Q: The target is a helix-turn-helix type 11 domain-containing protein from an unclassified Sporosarcina.

Target sequence: MTHYLTKHARFTNQIELHAAVHEHIDMHWRAINKTDRTVLELLHSCSVDYLAAHISHQEMQKKLKMSNSTVRRTLRKLEKLRIIQRIPFVKPELSGLGANIYVILPVAV

Starting minibinder: MEFYRLDFHDWSPEERAAYRRAYRIAYRLVRETGGDIEEIIERVEEEIVEAIENGDTNLAIALIRLLEFLEWLREHRRERRRRQ

The two are predicted to dock like this:
Amino acid sequence: MTHYLTKHARFTNQIELHAAVHEHIDMHWRAINKTDRTVLELLHSCSVDYLAAHISHQEMQKKLKMSNSTVRRTLRKLEKLRIIQRIPFVKPELSGLGANIYVILPVAV
Amino acid sequence: MEFYRLDFHDWSPEERAAYRRAYRIAYRLVRETGGDIEEIIERVEEEIVEAIENGDTNLAIALIRLLEFLEWLREHRRERRRRQ
Repeated sequence: MTHYLTKHARFTNQIELHAAVHEHIDMHWRAINKTDRTVLELLHSCSVDYLAAHISHQEMQKKLKMSNSTVRRTLRKLEKLRIIQRIPFVKPELSGLGANIYVILPVAV
Repeated sequence: MEFYRLDFHDWSPEERAAYRRAYRIAYRLVRETGGDIEEIIERVEEEIVEAIENGDTNLAIALIRLLEFLEWLREHRRERRRRQ
């Protein structure tokens, strides 16, 4: 039985995921600040099991001690930089989880 | 799940270059070993020794940080298996 997040995976293993996070931060060194890096660190940790993260903004706010507006703004910035992709919710049976799916992307060449 | 910290705030341009080299090594090792974490850890340990012998301090440090993540990942996988 395949976990529902696995179909969104963009890496073959957690080591490639970890390396890509470092590459994203290096490539965008001047554009991303400490808040951006902290949100990305959380998404990295949430992605270790299935190479994709399913987490609510409320949970991010609690874990990072950030406002809703800060979380949303930061996620939008990471999407614009092509560091992450938000997966739209499309199935009612998954709506009970109450959270968004975020996928850390391979570095574009 | 335990929150893994990436600690990016102290990097000089030279340190950043060393991390790029370390992660190229990581990509290569994943390909060569098929992702076997025990083999990758052994290979990274060998790369650390070589970097130290060559006087490549920044690469050695970057590889040590990579090793710390690999050891964290190995323990994380062991914990998941015990809970199952």

A: All structures and binding outcomes here are computed predictions, not measurements.

Q: What happens with Y23F in the binder's first helix, plus F69Y and H76Y in its third?

A: Predicted binding is essentially unchanged. F23 still packs against target H18, A19 and H22, but without a hydroxyl it loses the hydrogen bonds to both histidines. Y69 trades contact with target H44 for a hydrogen bond to the Q14 backbone, and Y76 adds packing on target V48 and D49. Gains and losses may cancel. The starting design remains the reference.

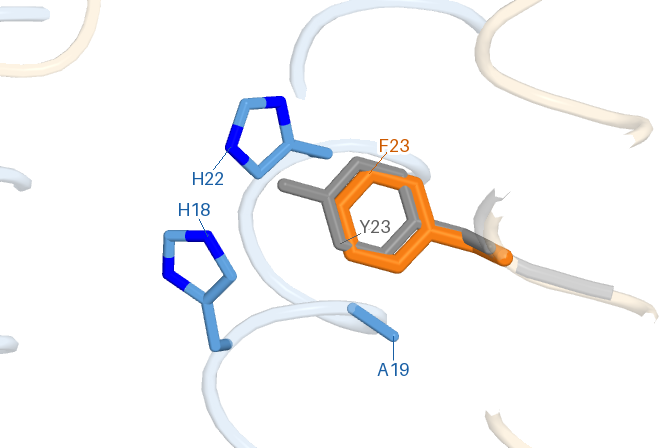
Y23F beside target H18, A19 and H22, with the old side chain gray, the new one orange and target residues blue. The close-ups each come from a single predicted structure, whose polar contacts are dashed; only those that persist from model to model count as bonds in the text.

Q: And Y23H alone?

A: It is predicted to be tolerated, with no real gain. Histidine touches the same three target residues and also lacks tyrosine's hydrogen bonds, which suggests those bonds contribute little.

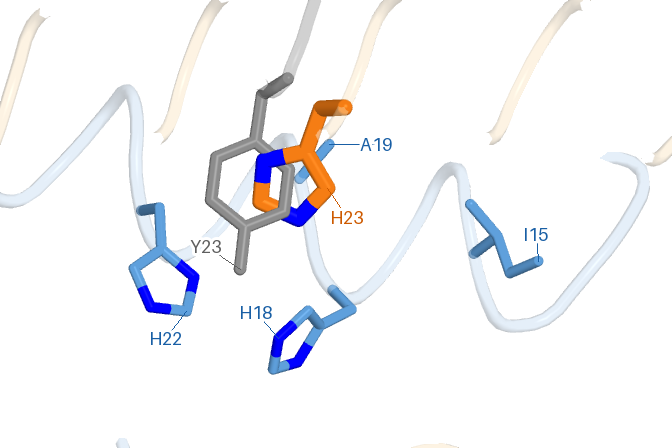
Y23H with target I15, H18, A19 and H22.

Q: What does F3Y do in the binder's N-terminal loop?

A: The modelled interaction stays about as strong. The ring still rests on target E41 and L42 and now reaches S45, but the added hydroxyl finds no hydrogen-bond partner on the target.

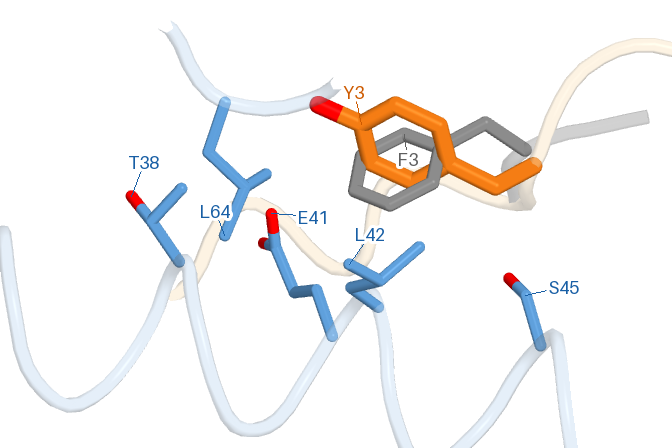
F3Y near target E41, L42 and S45.

Q: How about F3Q and F8M in that loop, together with F69H?

A: This variant is predicted to weaken binding greatly. Q3 leaves target E41 and L42, touching only S45. M8 keeps target I25 but swaps R37 for H22, while H69 keeps target H18 and loses H44. Replacing three phenyl rings probably costs hydrophobic packing, though their shares cannot be separated here.

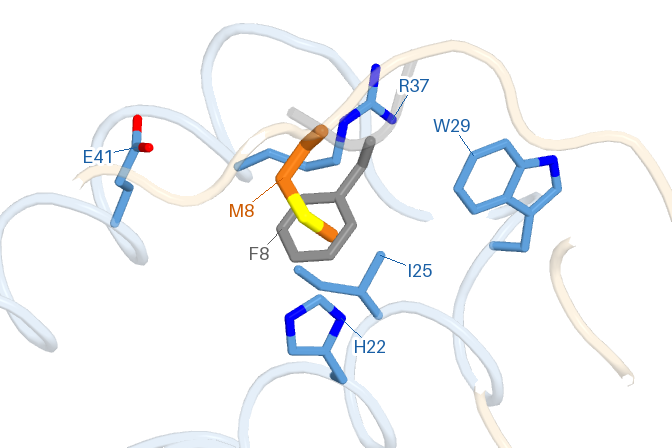
F8M among target H22, I25 and R37.

Q: What comes of H9L in the loop, R16Q in the first helix and F69I?

A: Predicted binding is sharply reduced. No reliable bound arrangement emerges, so the new contacts are unknown. In the reference, H9 only grazes target R37, R16 forms a salt bridge with target D26, and F69 lies against target H18 and H44. Losing the charge or the ring could be responsible.

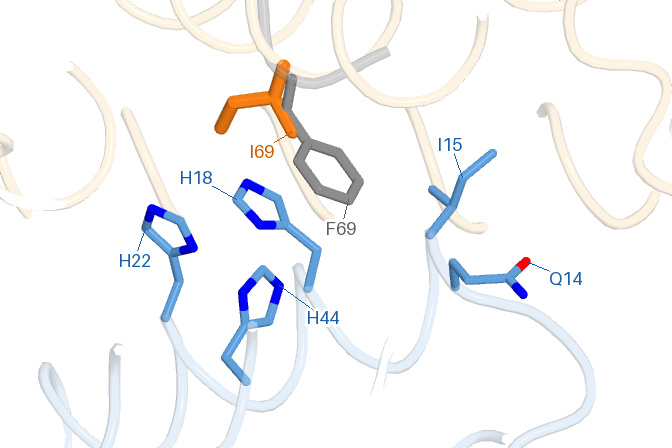
F69I, with the variant overlaid on the reference pose, near target H18 and H44.

Q: What does Y23M do?

A: It is predicted to strengthen binding. Methionine keeps the packing on target H18, A19 and H22 without tyrosine's hydrogen bonds. Elsewhere, binder D7 gains a backbone hydrogen bond to target E41, and binder Y27 bonds to the backbone of target A20. A flexible side chain may let the helix settle better than the rings do. This variant becomes the reference.

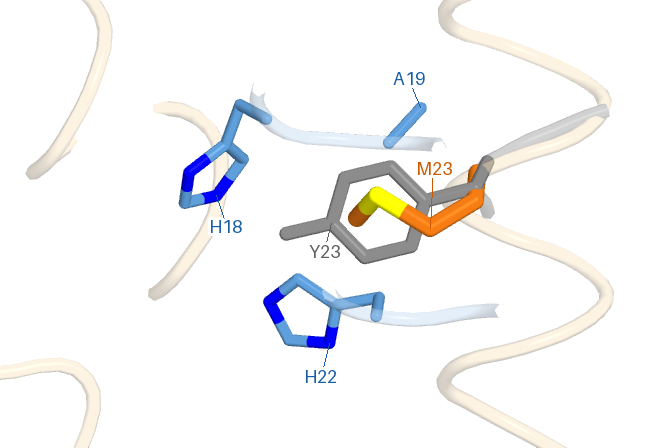
Y23M against target H18, A19 and H22.

Q: Staying in the first helix, what about M23K, A26M and Y27E?

A: The modelled interaction gets much weaker. K23 forms a salt bridge with target E23 but gives up H18 and H22. M26 packs on target I15, which the alanine hardly reached. E27 makes no lasting contact, whereas tyrosine covered target E16, A19 and E23 and hydrogen-bonded to A20 and E23. Lost packing and a negative charge near two glutamates are plausible causes.

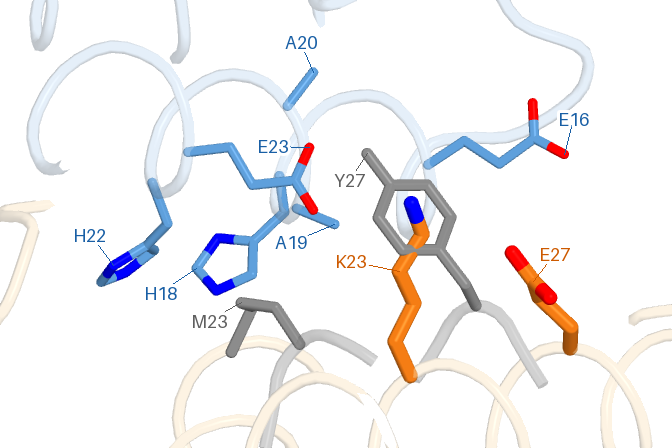
M23K and Y27E near target E16, H18, A19, H22 and E23.

Q: How do E2N in the loop, Y19F in the first helix and R80K in the third fare?

A: Together they leave predicted binding about level. Position 2 still just brushes target S45, and F19 packs on target H22 as tyrosine did. K80 preserves arginine's salt bridge to target D49 and hydrogen bond to Y50, so lysine appears able to do the same job.

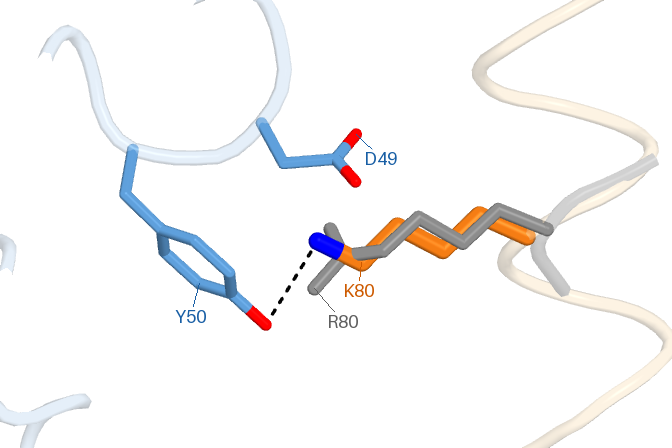
R80K with target D49 and Y50.

Q: What about H76Y by itself?

A: It is predicted to be neutral. Tyrosine retains histidine's hydrogen bond to target D49 and adds packing on V48 and D49, yet the extra contact brings no evident benefit. The reference keeps H76.

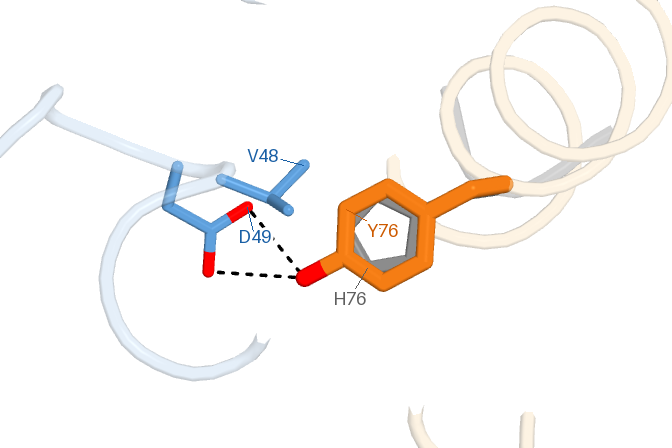
H76Y beside target V48 and D49.

Q: And F3R?

A: Predicted binding hardly moves. In this reference, F3 packs on target E41, L42 and L64. Arginine keeps the first two, exchanges L64 for S45 and forms a salt bridge with E41, while binder D7 loses its backbone bond to E41. Its long side chain seems an adequate substitute for the ring.

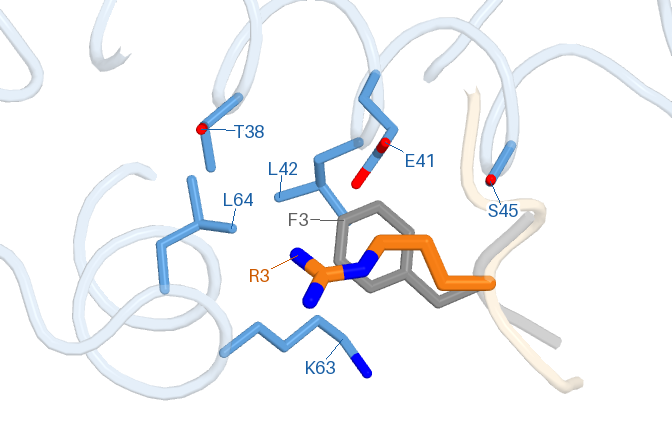
F3R among target E41, L42, S45 and L64.

Q: What does F69H do on its own?

A: It is predicted to diminish binding. Phenylalanine spans target H18 and H44, but the smaller, more polar histidine reaches only H18. This site seems to prefer a larger, more hydrophobic ring.

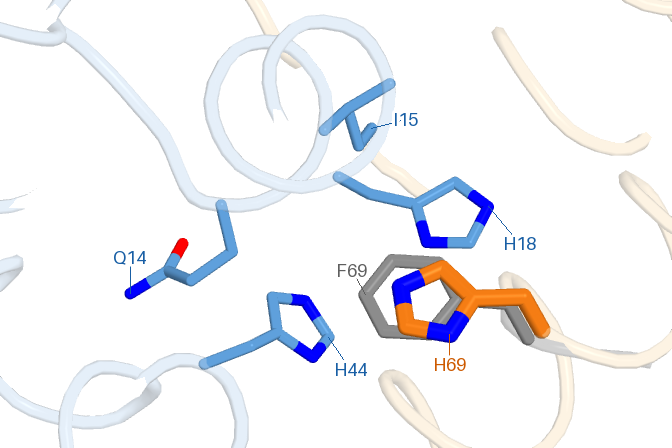
F69H near target H18 and H44.

Q: How does R16L fare?

A: The modelled interaction gets weaker. Arginine makes a salt bridge with target D26, hydrogen-bonds to its backbone and packs on W29. Leucine merely touches D26, and binder W11 loses target W29 too. Despite a new salt bridge between binder R20 and target E23, the long, charged side chain at 16 appears hard to replace.

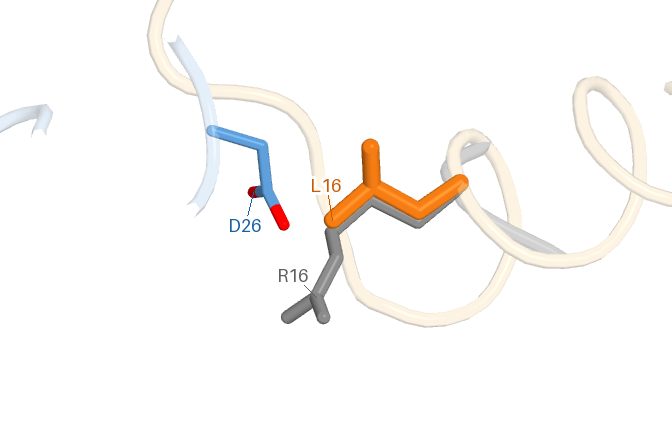
R16L by target D26, with the old binder overlaid on the new pose.

Q: What happens with the binder's I25L in the first helix, I52R in the second and F69Y?

A: The combination is predicted to boost binding. Y69 keeps the packing on target H18 and H44 and adds a hydrogen bond to the Q14 backbone, although binder I40 loses target I15. Binder positions 25 and 52 have no stable target contact before or after. Tyrosine is a tempting explanation, but it brought no net gain in the first variant, and the other mutations could act through the fold. All three enter the reference.

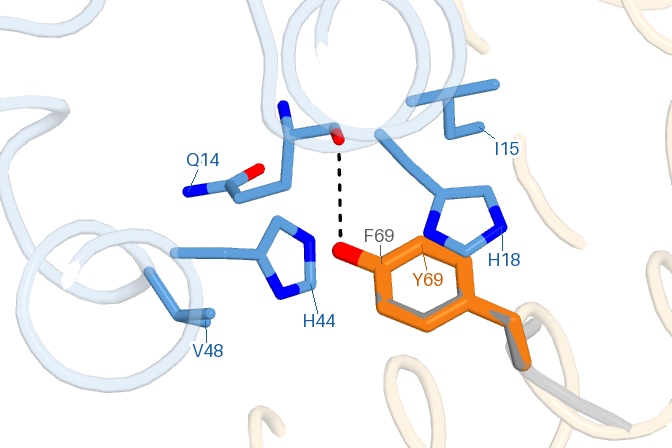
F69Y with target Q14, H18 and H44.

Q: What about R5N in the loop, with Y69Q and R77H in the third helix?

A: They are predicted to be highly damaging, and the binder has no dependable placement on the target. The mutations remove the arginine paired with target E41, the ring on target H18 and H44, and the arginine hydrogen-bonded to target Q14. Which loss matters most is unresolved.

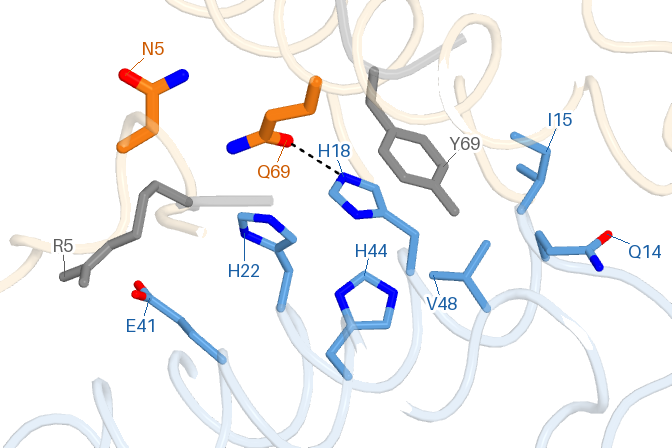
Y69Q and R5N with target Q14, H18, E41 and H44.

Q: And L70P, in the third helix?

A: Predicted binding is greatly reduced. Proline still touches target I15, as leucine did, but binder Y69 loses its hydrogen bond to the target Q14 backbone, and binder M23 loses target H18. Proline cannot donate a backbone hydrogen bond, so it probably distorts the helix and shifts nearby side chains.

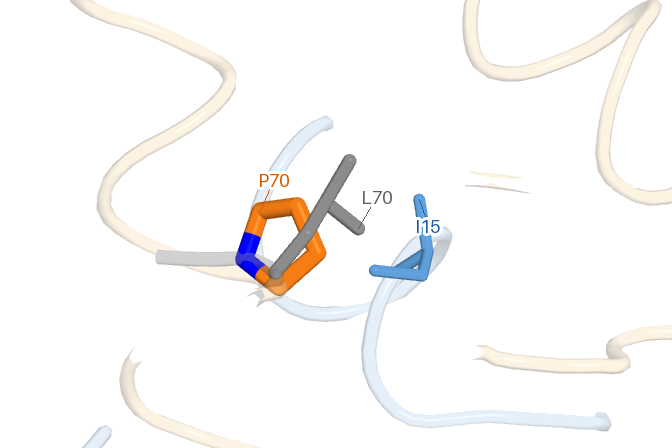
L70P against target I15.

Q: What does H76F do?

A: It is predicted to be tolerated, with little change. Phenylalanine packs on target V48 and D49 in place of histidine's hydrogen bond to D49, and binder R80 loses its bond to target Y50. Packing may compensate, or those bonds may matter little. The reference stands.

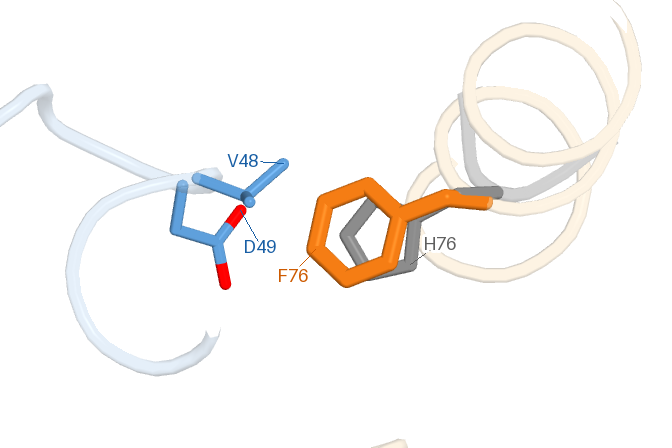
H76F beside target V48 and D49.

Q: Which design is best overall?

A: The one carrying Y23M, I25L, I52R and F69Y, whose predicted binding is greatly improved over the start, with a confidently modelled interface.

Final sequence: MEFYRLDFHDWSPEERAAYRRAMRLAYRLVRETGGDIEEIIERVEEEIVEARENGDTNLAIALIRLLEYLEWLREHRRERRRRQ

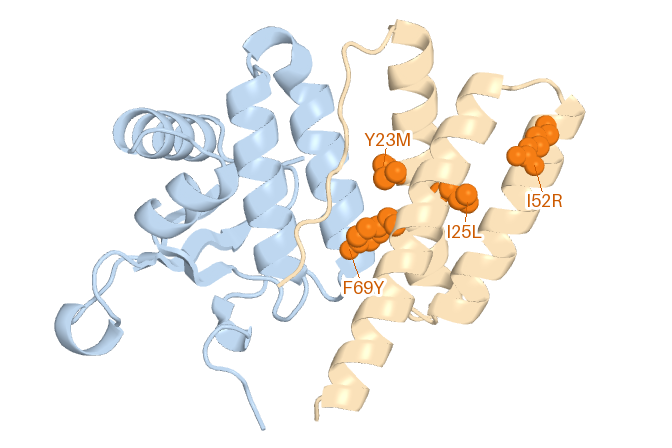
The final complex, with the target pale blue, the binder pale orange and the changed side chains as orange spheres.

Q: What does this target want from a binder?

A: In the binder's first helix, the predictions favor arginine at 16 against target D26 and W29, and flexible, hydrophobic methionine at 23 over target H18, A19 and H22. In the third helix, they favor phenylalanine or tyrosine at 69, spanning target H18 and H44.

Binder R5, F8, Y27 and R77 look worth keeping, for their contacts with target E41, I25, E23 and Q14 respectively, though each is changed only alongside other mutations. There is more freedom at binder position 3, which accepts phenylalanine, tyrosine or arginine, and at 76, which accepts histidine, tyrosine or phenylalanine. Either arginine or lysine at 80 pairs with target D49.

The predictions argue against leucine at 16, histidine at 69, proline at 70 within the helix, and replacing several hydrophobic interface residues with polar ones at once.